Side-chain replacements in a minibinder against bacterial 8-oxo-dGTP diphosphatase

The binder covers a surface of bacterial 8-oxo-dGTP diphosphatase where strands, loops and a stretch of helix bring aromatic and aliphatic side chains together with charged ones. All structures and binding changes described here are computational predictions, not experimental observations.

Target sequence: MKKQTPVKVVAAVIEKDGKVLIAKRRQGDILAGKWEFPGGKIDSGETAEEALKRELHEELDIETEVQDFICSSRYDYEHLSVELLAYRVLHISGDITPHVHDEVRWVLLDDLCAYDFPAANEEIVRRLSSCLDV

Starting binder, 65 residues: SRARYEEDREALEIAKSLLDRLLKEDPKDKDLYETIYYLIKDIDNPEIKKELMEAYHEFIKKINQ

Modelled complex:
């Protein structure tokens, strides 16, 4: 059995008025109907910040500024490990226009637990929400 | 690059094998679906994307039979 190096994925936590932006996977895609924080894989030679800016521009047509690192979430699936790196992101400009998602939604932090996220996103939800702590 | 292409090609083959496993063993296994998703997330090569979508559509047809 060969060692598995985690696939590194970046995720954007875009906040506004006590809410965060989440996005619903497009029907016809794998994981259709699941929600996620926008983002994607880090390409060879990119920093996490570069990957986030690129992904948000591609997926949502927005210009952004990457802020604080929030957390990493590691989940070991059968054939690969995922390390999801979550950053706070500031929306600078552009109308949020979903190109790869069926829906984007602003949700209250305490409502995040009501949404179906992939297992790799659960630590992000836990860090942002007190719904598991009440 | 050729290294990126080869990695994406390998990811495609593993994803196809996991789709077959879902079909034959447990089509409701959430961990396998999530594994496939992260394997193929952001593959941009048009040839590989086409092969992936063909494999996924065939899987969906078989699941719905």
């Amino acid at each position: 059995m060969k060692k598995q190096t985690p696939v590194k994925v970046v995720a954007a936590v875009i906040e506004k008025d006590g809410k965060v932006l989440i996005a619903k996977r497009r029907q016809g895609d794998i994981l259709a109907g699941k929600w996620e924080f926008p983002g994607g894989k880090i390409d060879s030679g990119e920093t996490a910040e570069e990957a986030l800016k690129r992904e948000l521009h591609e997926e949502l047509d927005i210009e952004t500024e990457v802020q604080d690192f929030i957390c990493s979430s590691r989940y070991d699936y059968e054939h690969l490990s995922v390390e999801l790196l979550a950053y706070r992101v500031l929306h600078i400009s552009g109308d949020i226009t979903p190109h790869v998602h069926d829906e984007v939604r602003w949700v209250l932090l305490d409502d995040l637990c009501a949404y179906d996220f992939p297992a790799a996103n659960e630590e992000i939800v836990r860090r942002l929400s007190s719904c598991l702590d009440v | 690059s050729r290294a990126r292409y080869e990695e994406d090609r390998e990811a495609l083959e593993i994803a196809k094998s996991l789709l077959d496993r879902l079909l034959k063993e447990d089509p409701k296994d959430k961990d396998l679906y999530e594994t496939i998703y992260y394997l193929i997330k952001d593959i941009d090569n048009p040839e590989i994307k086409k092969e992936l979508m063909e494999a996924y559509h065939e899987f969906i047809k078989k699941i719905n039979q």

Helix 2 of the binder supplies most of the starting interface, with Tyr38 lying against target Val9, Tyr77, Val82 and Ala120. Helices 1 and 3 add contacts with target loops. Each step modifies the incumbent, the best design so far, and is compared with it.

Step 1 makes R21K in helix 1, and predicted binding is about the same, so the starting design stays. Lysine preserves the arginine's salt bridge to target Glu78 and adds a hydrogen bond to target His79, without evident benefit.

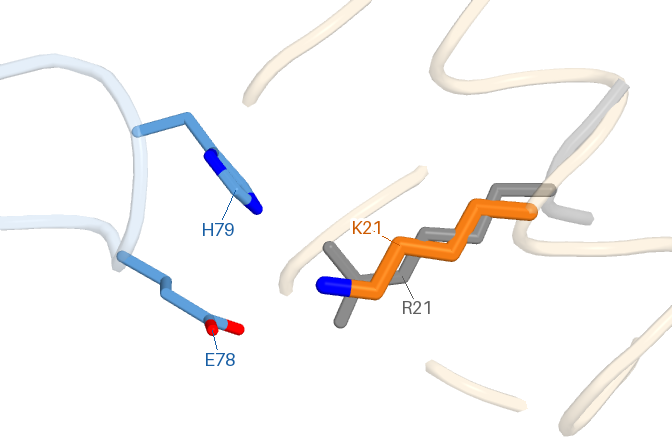
R21K beside target Glu78 and His79, with the old side chain gray, the new one orange and target residues blue. Throughout, dashed lines are the polar contacts of just the one model drawn; a bond that most other predictions lack is treated as absent in the text.

Step 2 combines E34I and D42V in helix 2; the pair is predicted to be tolerated but is not adopted. Binder Glu34 has a salt bridge to target Lys34 and hydrogen bonds to Tyr77 and the Ala119 backbone, whereas isoleucine rests against target Tyr75, Ala119 and Ala120. Valine removes a negative charge near target Glu55 and Glu59. The binder shifts, and gains may offset losses.

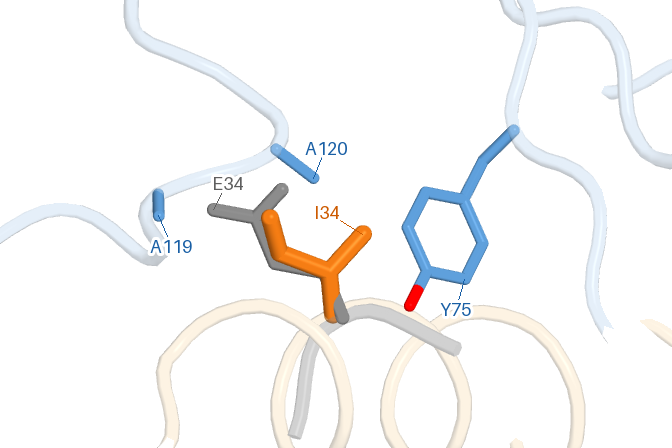
E34I near target Tyr75, Ala119 and Ala120, with the old binder laid onto the new pose.

In step 3, T35E in helix 2 gives a design predicted to bind more tightly, which becomes the incumbent. Threonine simply lies against target Tyr77 and His79. Glutamate hydrogen-bonds to the backbone of target Glu78 and His79 and to the His79 side chain, which probably outweighs repulsion from Glu78.

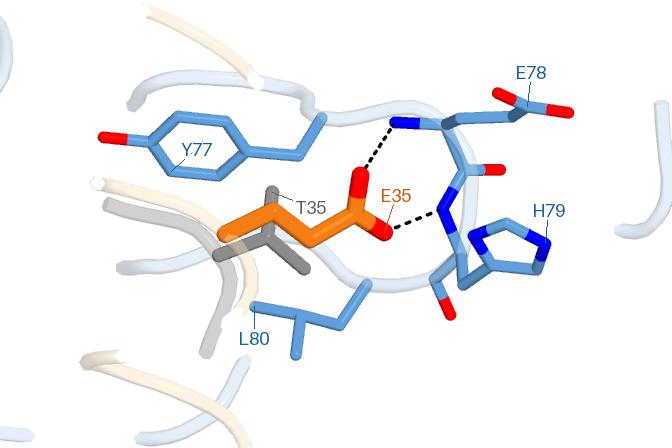
T35E with target Tyr77, Glu78, His79 and Leu80.

The helix 2 replacement E34Q, in step 4, is predicted to be damaging and is dropped. Glutamine still touches target Tyr77 but loses the Lys34 salt bridge and the hydrogen bonds to Tyr77 and Ala119. Because the side chains are similar in size, the carboxylate seems to be what matters in this pose.

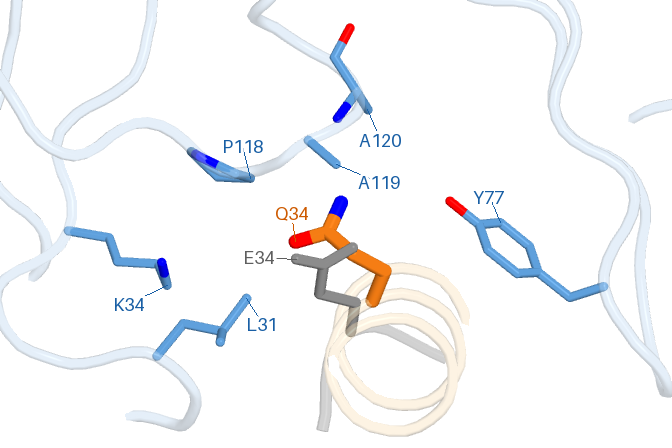
E34Q among target Lys34, Tyr77, Pro118 and Ala119.

Step 5 pairs R21L in helix 1 with Y37P in helix 2, and the variant, predicted to bind far more weakly, is discarded. It cannot be placed reliably on the target. Leucine cannot form a salt bridge to target Glu78, and proline cannot reproduce the tyrosine's hydrogen bonds to target Arg25 and Glu36. Proline may also distort the main binding helix.

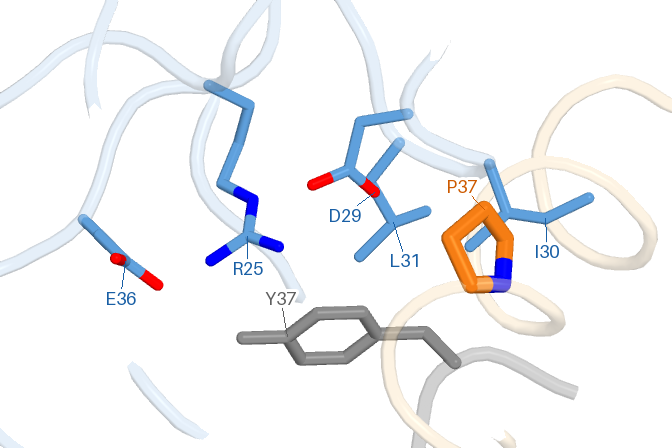
Y37P near target Arg25, Ile30, Leu31 and Glu36, with the variant laid onto the earlier pose.

With L39V in helix 2, step 6 is predicted to bind far more weakly, and the incumbent stands. Leucine contacts target Leu80, while the valine variant has no dependable binding geometry. Valine's shorter reach and lower helix propensity may contribute, but the contacts do not explain so large an effect.

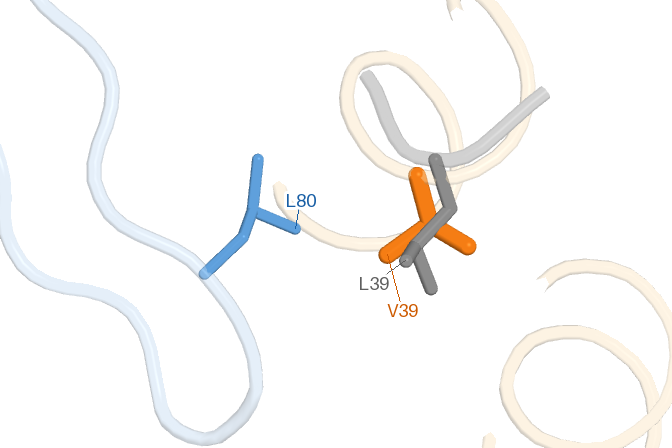
L39V beside target Leu80.

Step 7 places K30R and E35H in helix 2, a combination predicted to be damaging and not kept. Arginine lacks the lysine's salt bridge to target Asp116, though it hydrogen-bonds to the target Phe117 backbone. Histidine retains the bond to the target His79 backbone but loses those to its side chain and the Glu78 backbone. Either replacement could be responsible.

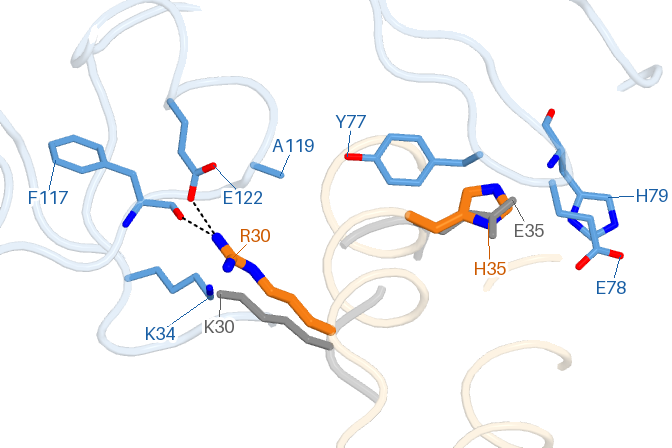
K30R and E35H with target Lys34, Glu78, His79 and Phe117.

In step 8, D31F and E34Y in helix 2 yield a variant that is predicted to bind more weakly and is set aside. Binder Asp31 hydrogen-bonds to target Tyr75, whereas phenylalanine only grazes target Tyr77. The new tyrosine preserves packing with target Tyr77, Pro118 and Ala119 but none of the glutamate's polar bonds. Aromatic bulk apparently does not compensate.

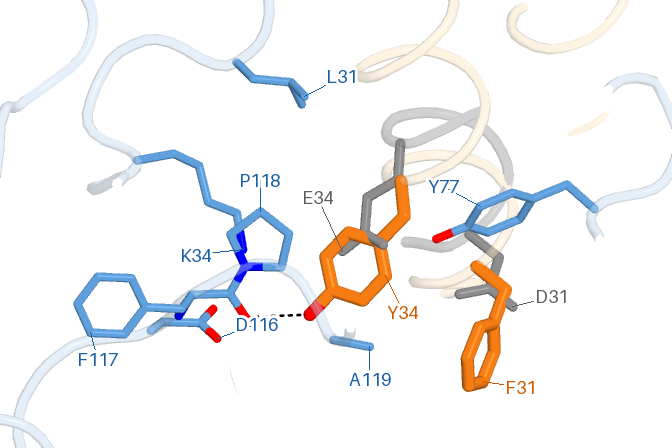
D31F and E34Y with target Lys34, Tyr77, Pro118 and Ala119.

Step 9, K30Y with E34K in helix 2, is predicted to be severely damaging and is rejected. No reliable complex emerges. The replacements remove the binder's salt-bridge partners for target Asp116 and Lys34, and a positive charge facing target Lys34 would probably be repelled.

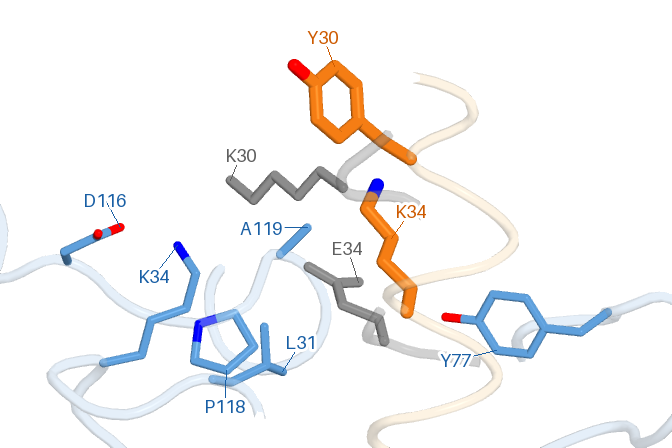
K30Y and E34K near target Lys34, Tyr77 and Asp116.

Step 10 joins E35I in helix 2 to N45D in the following loop; predicted binding is weaker, and neither is retained. Isoleucine cannot hydrogen-bond to target Glu78 and His79 as glutamate does, and it meets target Tyr75 and Val82 in a shifted pose. Binder position 45 has no persistent contact in either form, so E35I is the likelier cause, though it is not isolated.

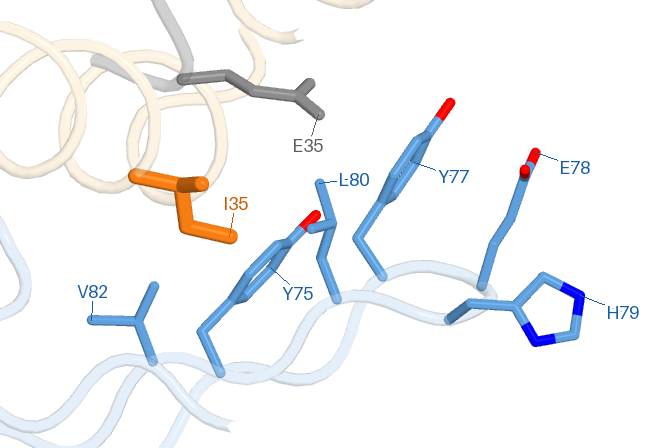
E35I with target Tyr75, Glu78, His79 and Val82.

Step 11 introduces K41Y in helix 2 and K50E in helix 3, which together are predicted to be advantageous and are carried forward. Tyrosine removes a positive charge near target Arg25 and settles against target Val9, Gly40 and Lys41, while binder Asp42 gains a salt bridge to target Lys3. Binder position 50 makes no lasting contact, although its charge reversal could contribute.

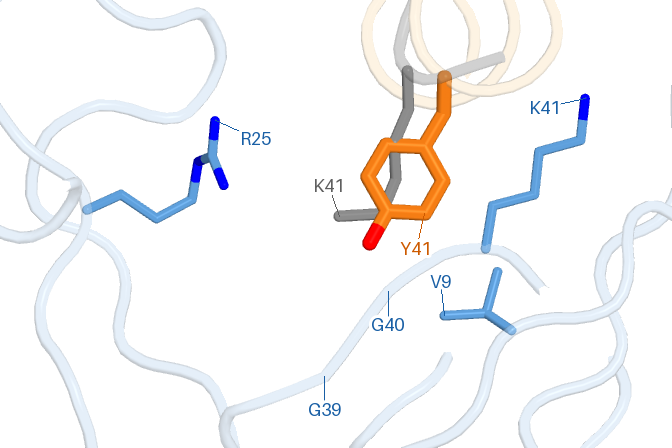
K41Y with target Val9, Arg25, Gly40 and Lys41.

L39F in helix 2 and M53N in helix 3, tested in step 12, are predicted to be tolerated, leaving the incumbent in place. Phenylalanine keeps the contact with target Leu80 and also reaches His79. Asparagine gives up only the methionine's marginal contact with target Gly28 and Ile30.

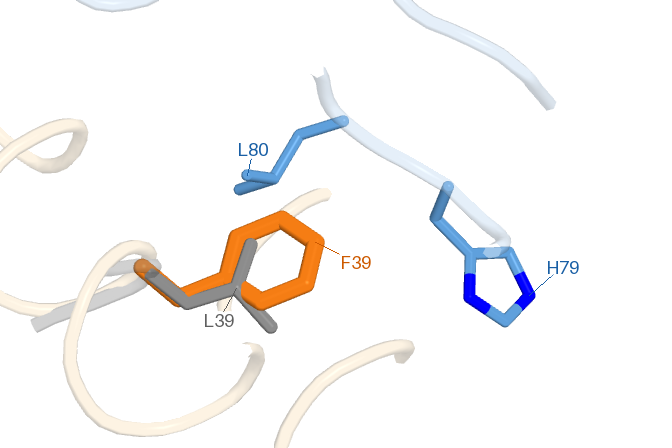
L39F beside target His79 and Leu80.

Step 13 makes E34R and I36V in helix 2; the variant is predicted to bind far more weakly and is dropped. Arginine lies against target Tyr77 and Ala119 but forfeits the Lys34 salt bridge and the Tyr77 hydrogen bond. Valine loses only a faint contact with target Ile30, which suggests, without proving, that the charge reversal dominates.

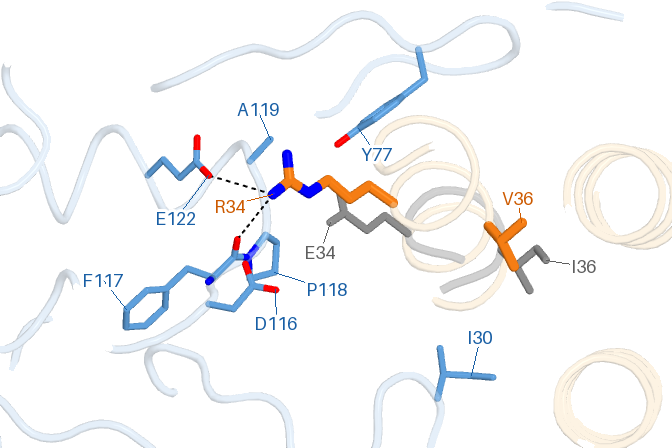
E34R and I36V with target Ile30, Tyr77 and Ala119.

In step 14, L18F in helix 1 leaves predicted binding essentially unchanged and is not adopted. Leucine just brushes target His79, while the ring contacts both Glu78 and His79. Binder Glu35 loses its hydrogen bond to the His79 side chain, perhaps cancelling the added packing.

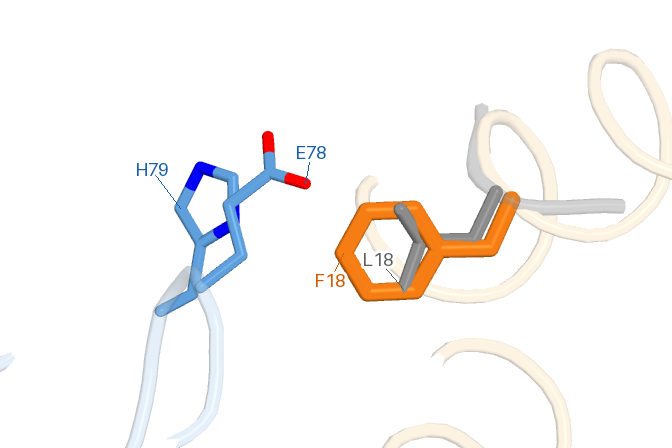
L18F beside target Glu78 and His79.

Step 15 brings K30E and D31E into helix 2, and this design, predicted to bind more tightly, takes over as incumbent. Binder Glu30 turns a like-charge encounter with target Lys34 into a salt bridge, although it sits near target Asp116. Binder Glu31 keeps the hydrogen bond to target Tyr75 and adds packing there. Their contributions cannot be separated.

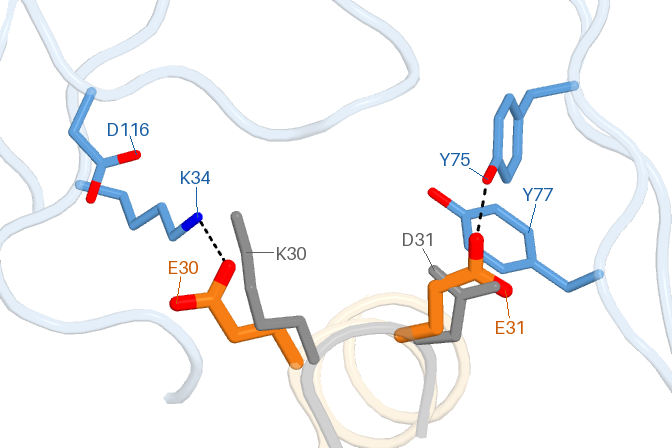
K30E and D31E with target Lys34, Tyr75 and Asp116.

M53K in helix 3, at step 16, is predicted to be tolerated, and the incumbent is unchanged. Methionine only skims target Ile30 and lysine makes no stable contact, consistent with a peripheral position.

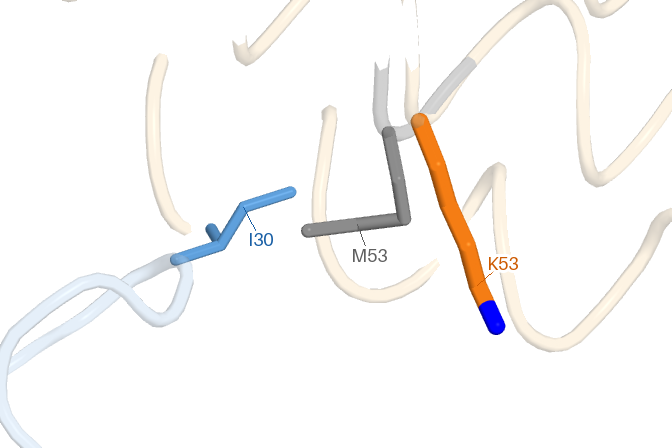
M53K near target Ile30.

Step 17 tests L39W in helix 2, which is predicted to be severely damaging and is discarded. Tryptophan reaches target Lys3 and His79 as well as Leu80, but binder Ile14 loses contact with His79 and binder Tyr41 parts from target Lys41. Since phenylalanine was accommodated, the larger indole may exceed the available space and displace its neighbours.

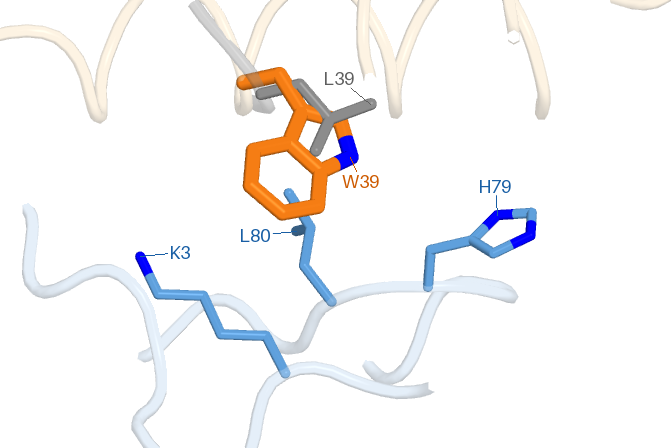
L39W with target Lys3, His79 and Leu80.

In step 18, Y41L in helix 2 is predicted to be advantageous and enters the incumbent. Of the tyrosine's partners, target Val9, Gly40 and Lys41, leucine touches only Lys41, and without the backbone hydrogen bond. Binder Tyr37 also loses its hydrogen bond to target Arg25. However, binder Asp42 gains a salt bridge to target Lys41, so the smaller side chain may help by allowing that pairing.

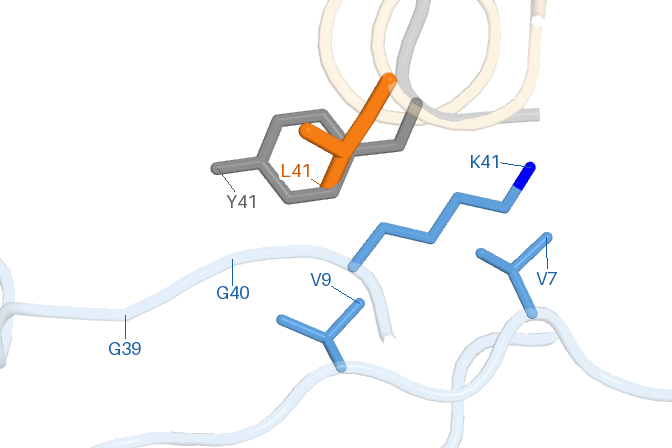
Y41L with target Val9, Gly40 and Lys41.

Step 19 combines Y33F and E35K in helix 2, giving a variant that is predicted to bind far more weakly and is rejected. Phenylalanine firms up a light contact with target Ile30. Lysine touches only target Tyr77 and loses the hydrogen bonds to Glu78 and His79, the probable main cost. Binder Arg21 and Glu34 also lose their polar links to target Glu78 and Tyr77, respectively.

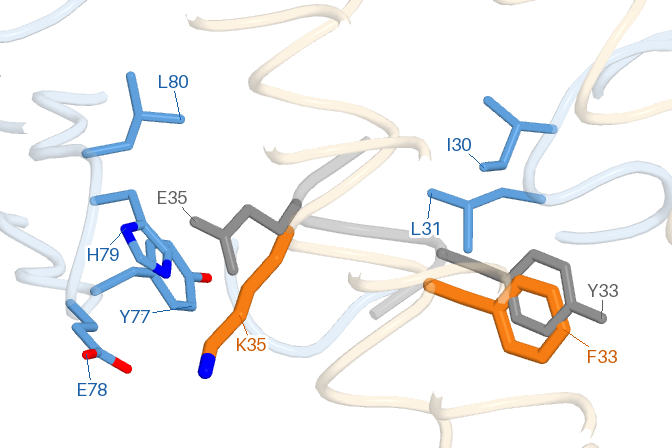
Y33F and E35K with target Ile30, Tyr77, Glu78 and His79.

The best design is the incumbent from step 18, which is predicted to bind far more tightly than the start and has a confidently modelled interface. It carries K30E, D31E, T35E, K41L and K50E.

Final binder: SRARYEEDREALEIAKSLLDRLLKEDPKDEELYEEIYYLILDIDNPEIKEELMEAYHEFIKKINQ

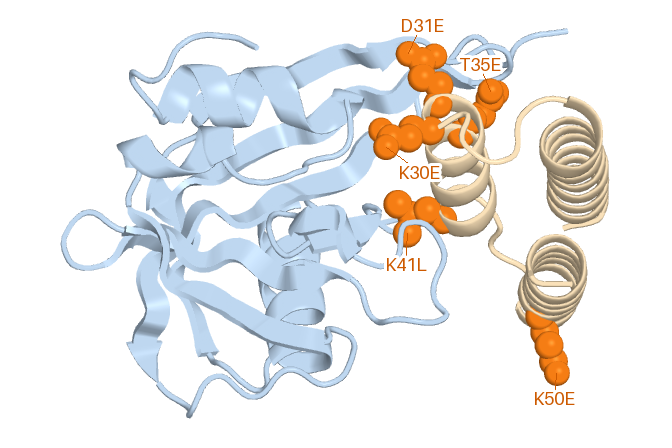
The final complex, with the target pale blue, the binder pale orange and side chains that differ from the start as orange spheres.

The predictions favor a binder whose helix 2 combines well-placed carboxylates with nonpolar packing. Glu35 hydrogen-bonds to the target loop at Glu78 and His79, and Glu34 links target Lys34, Tyr77 and the Ala119 backbone. Binder Glu30 also pairs with target Lys34, Glu31 with target Tyr75, and Asp42 with target Lys3 and Lys41. Outside that helix, arginine or lysine at binder position 21 complements target Glu78.

For packing, the favored design keeps Tyr37 against target Arg25, Ile30 and Leu31. Binder Tyr38 lies by target Val9 and Val82, and binder Ile40 and Tyr56 by target Ile30, though these three positions were never varied. Position 41 does best with leucine among the residues tried. Position 39 suits leucine and appears to accept phenylalanine.

The predictions disfavor valine or tryptophan at binder position 39 and, judging from paired replacements, proline within helix 2 and positive charge at position 34 or 35. Giving up either of those glutamates is predicted to weaken binding in every case except E34I with D42V, where the pose shifts. Added bulk is a poor trade on this surface when it costs existing hydrogen bonds or salt bridges.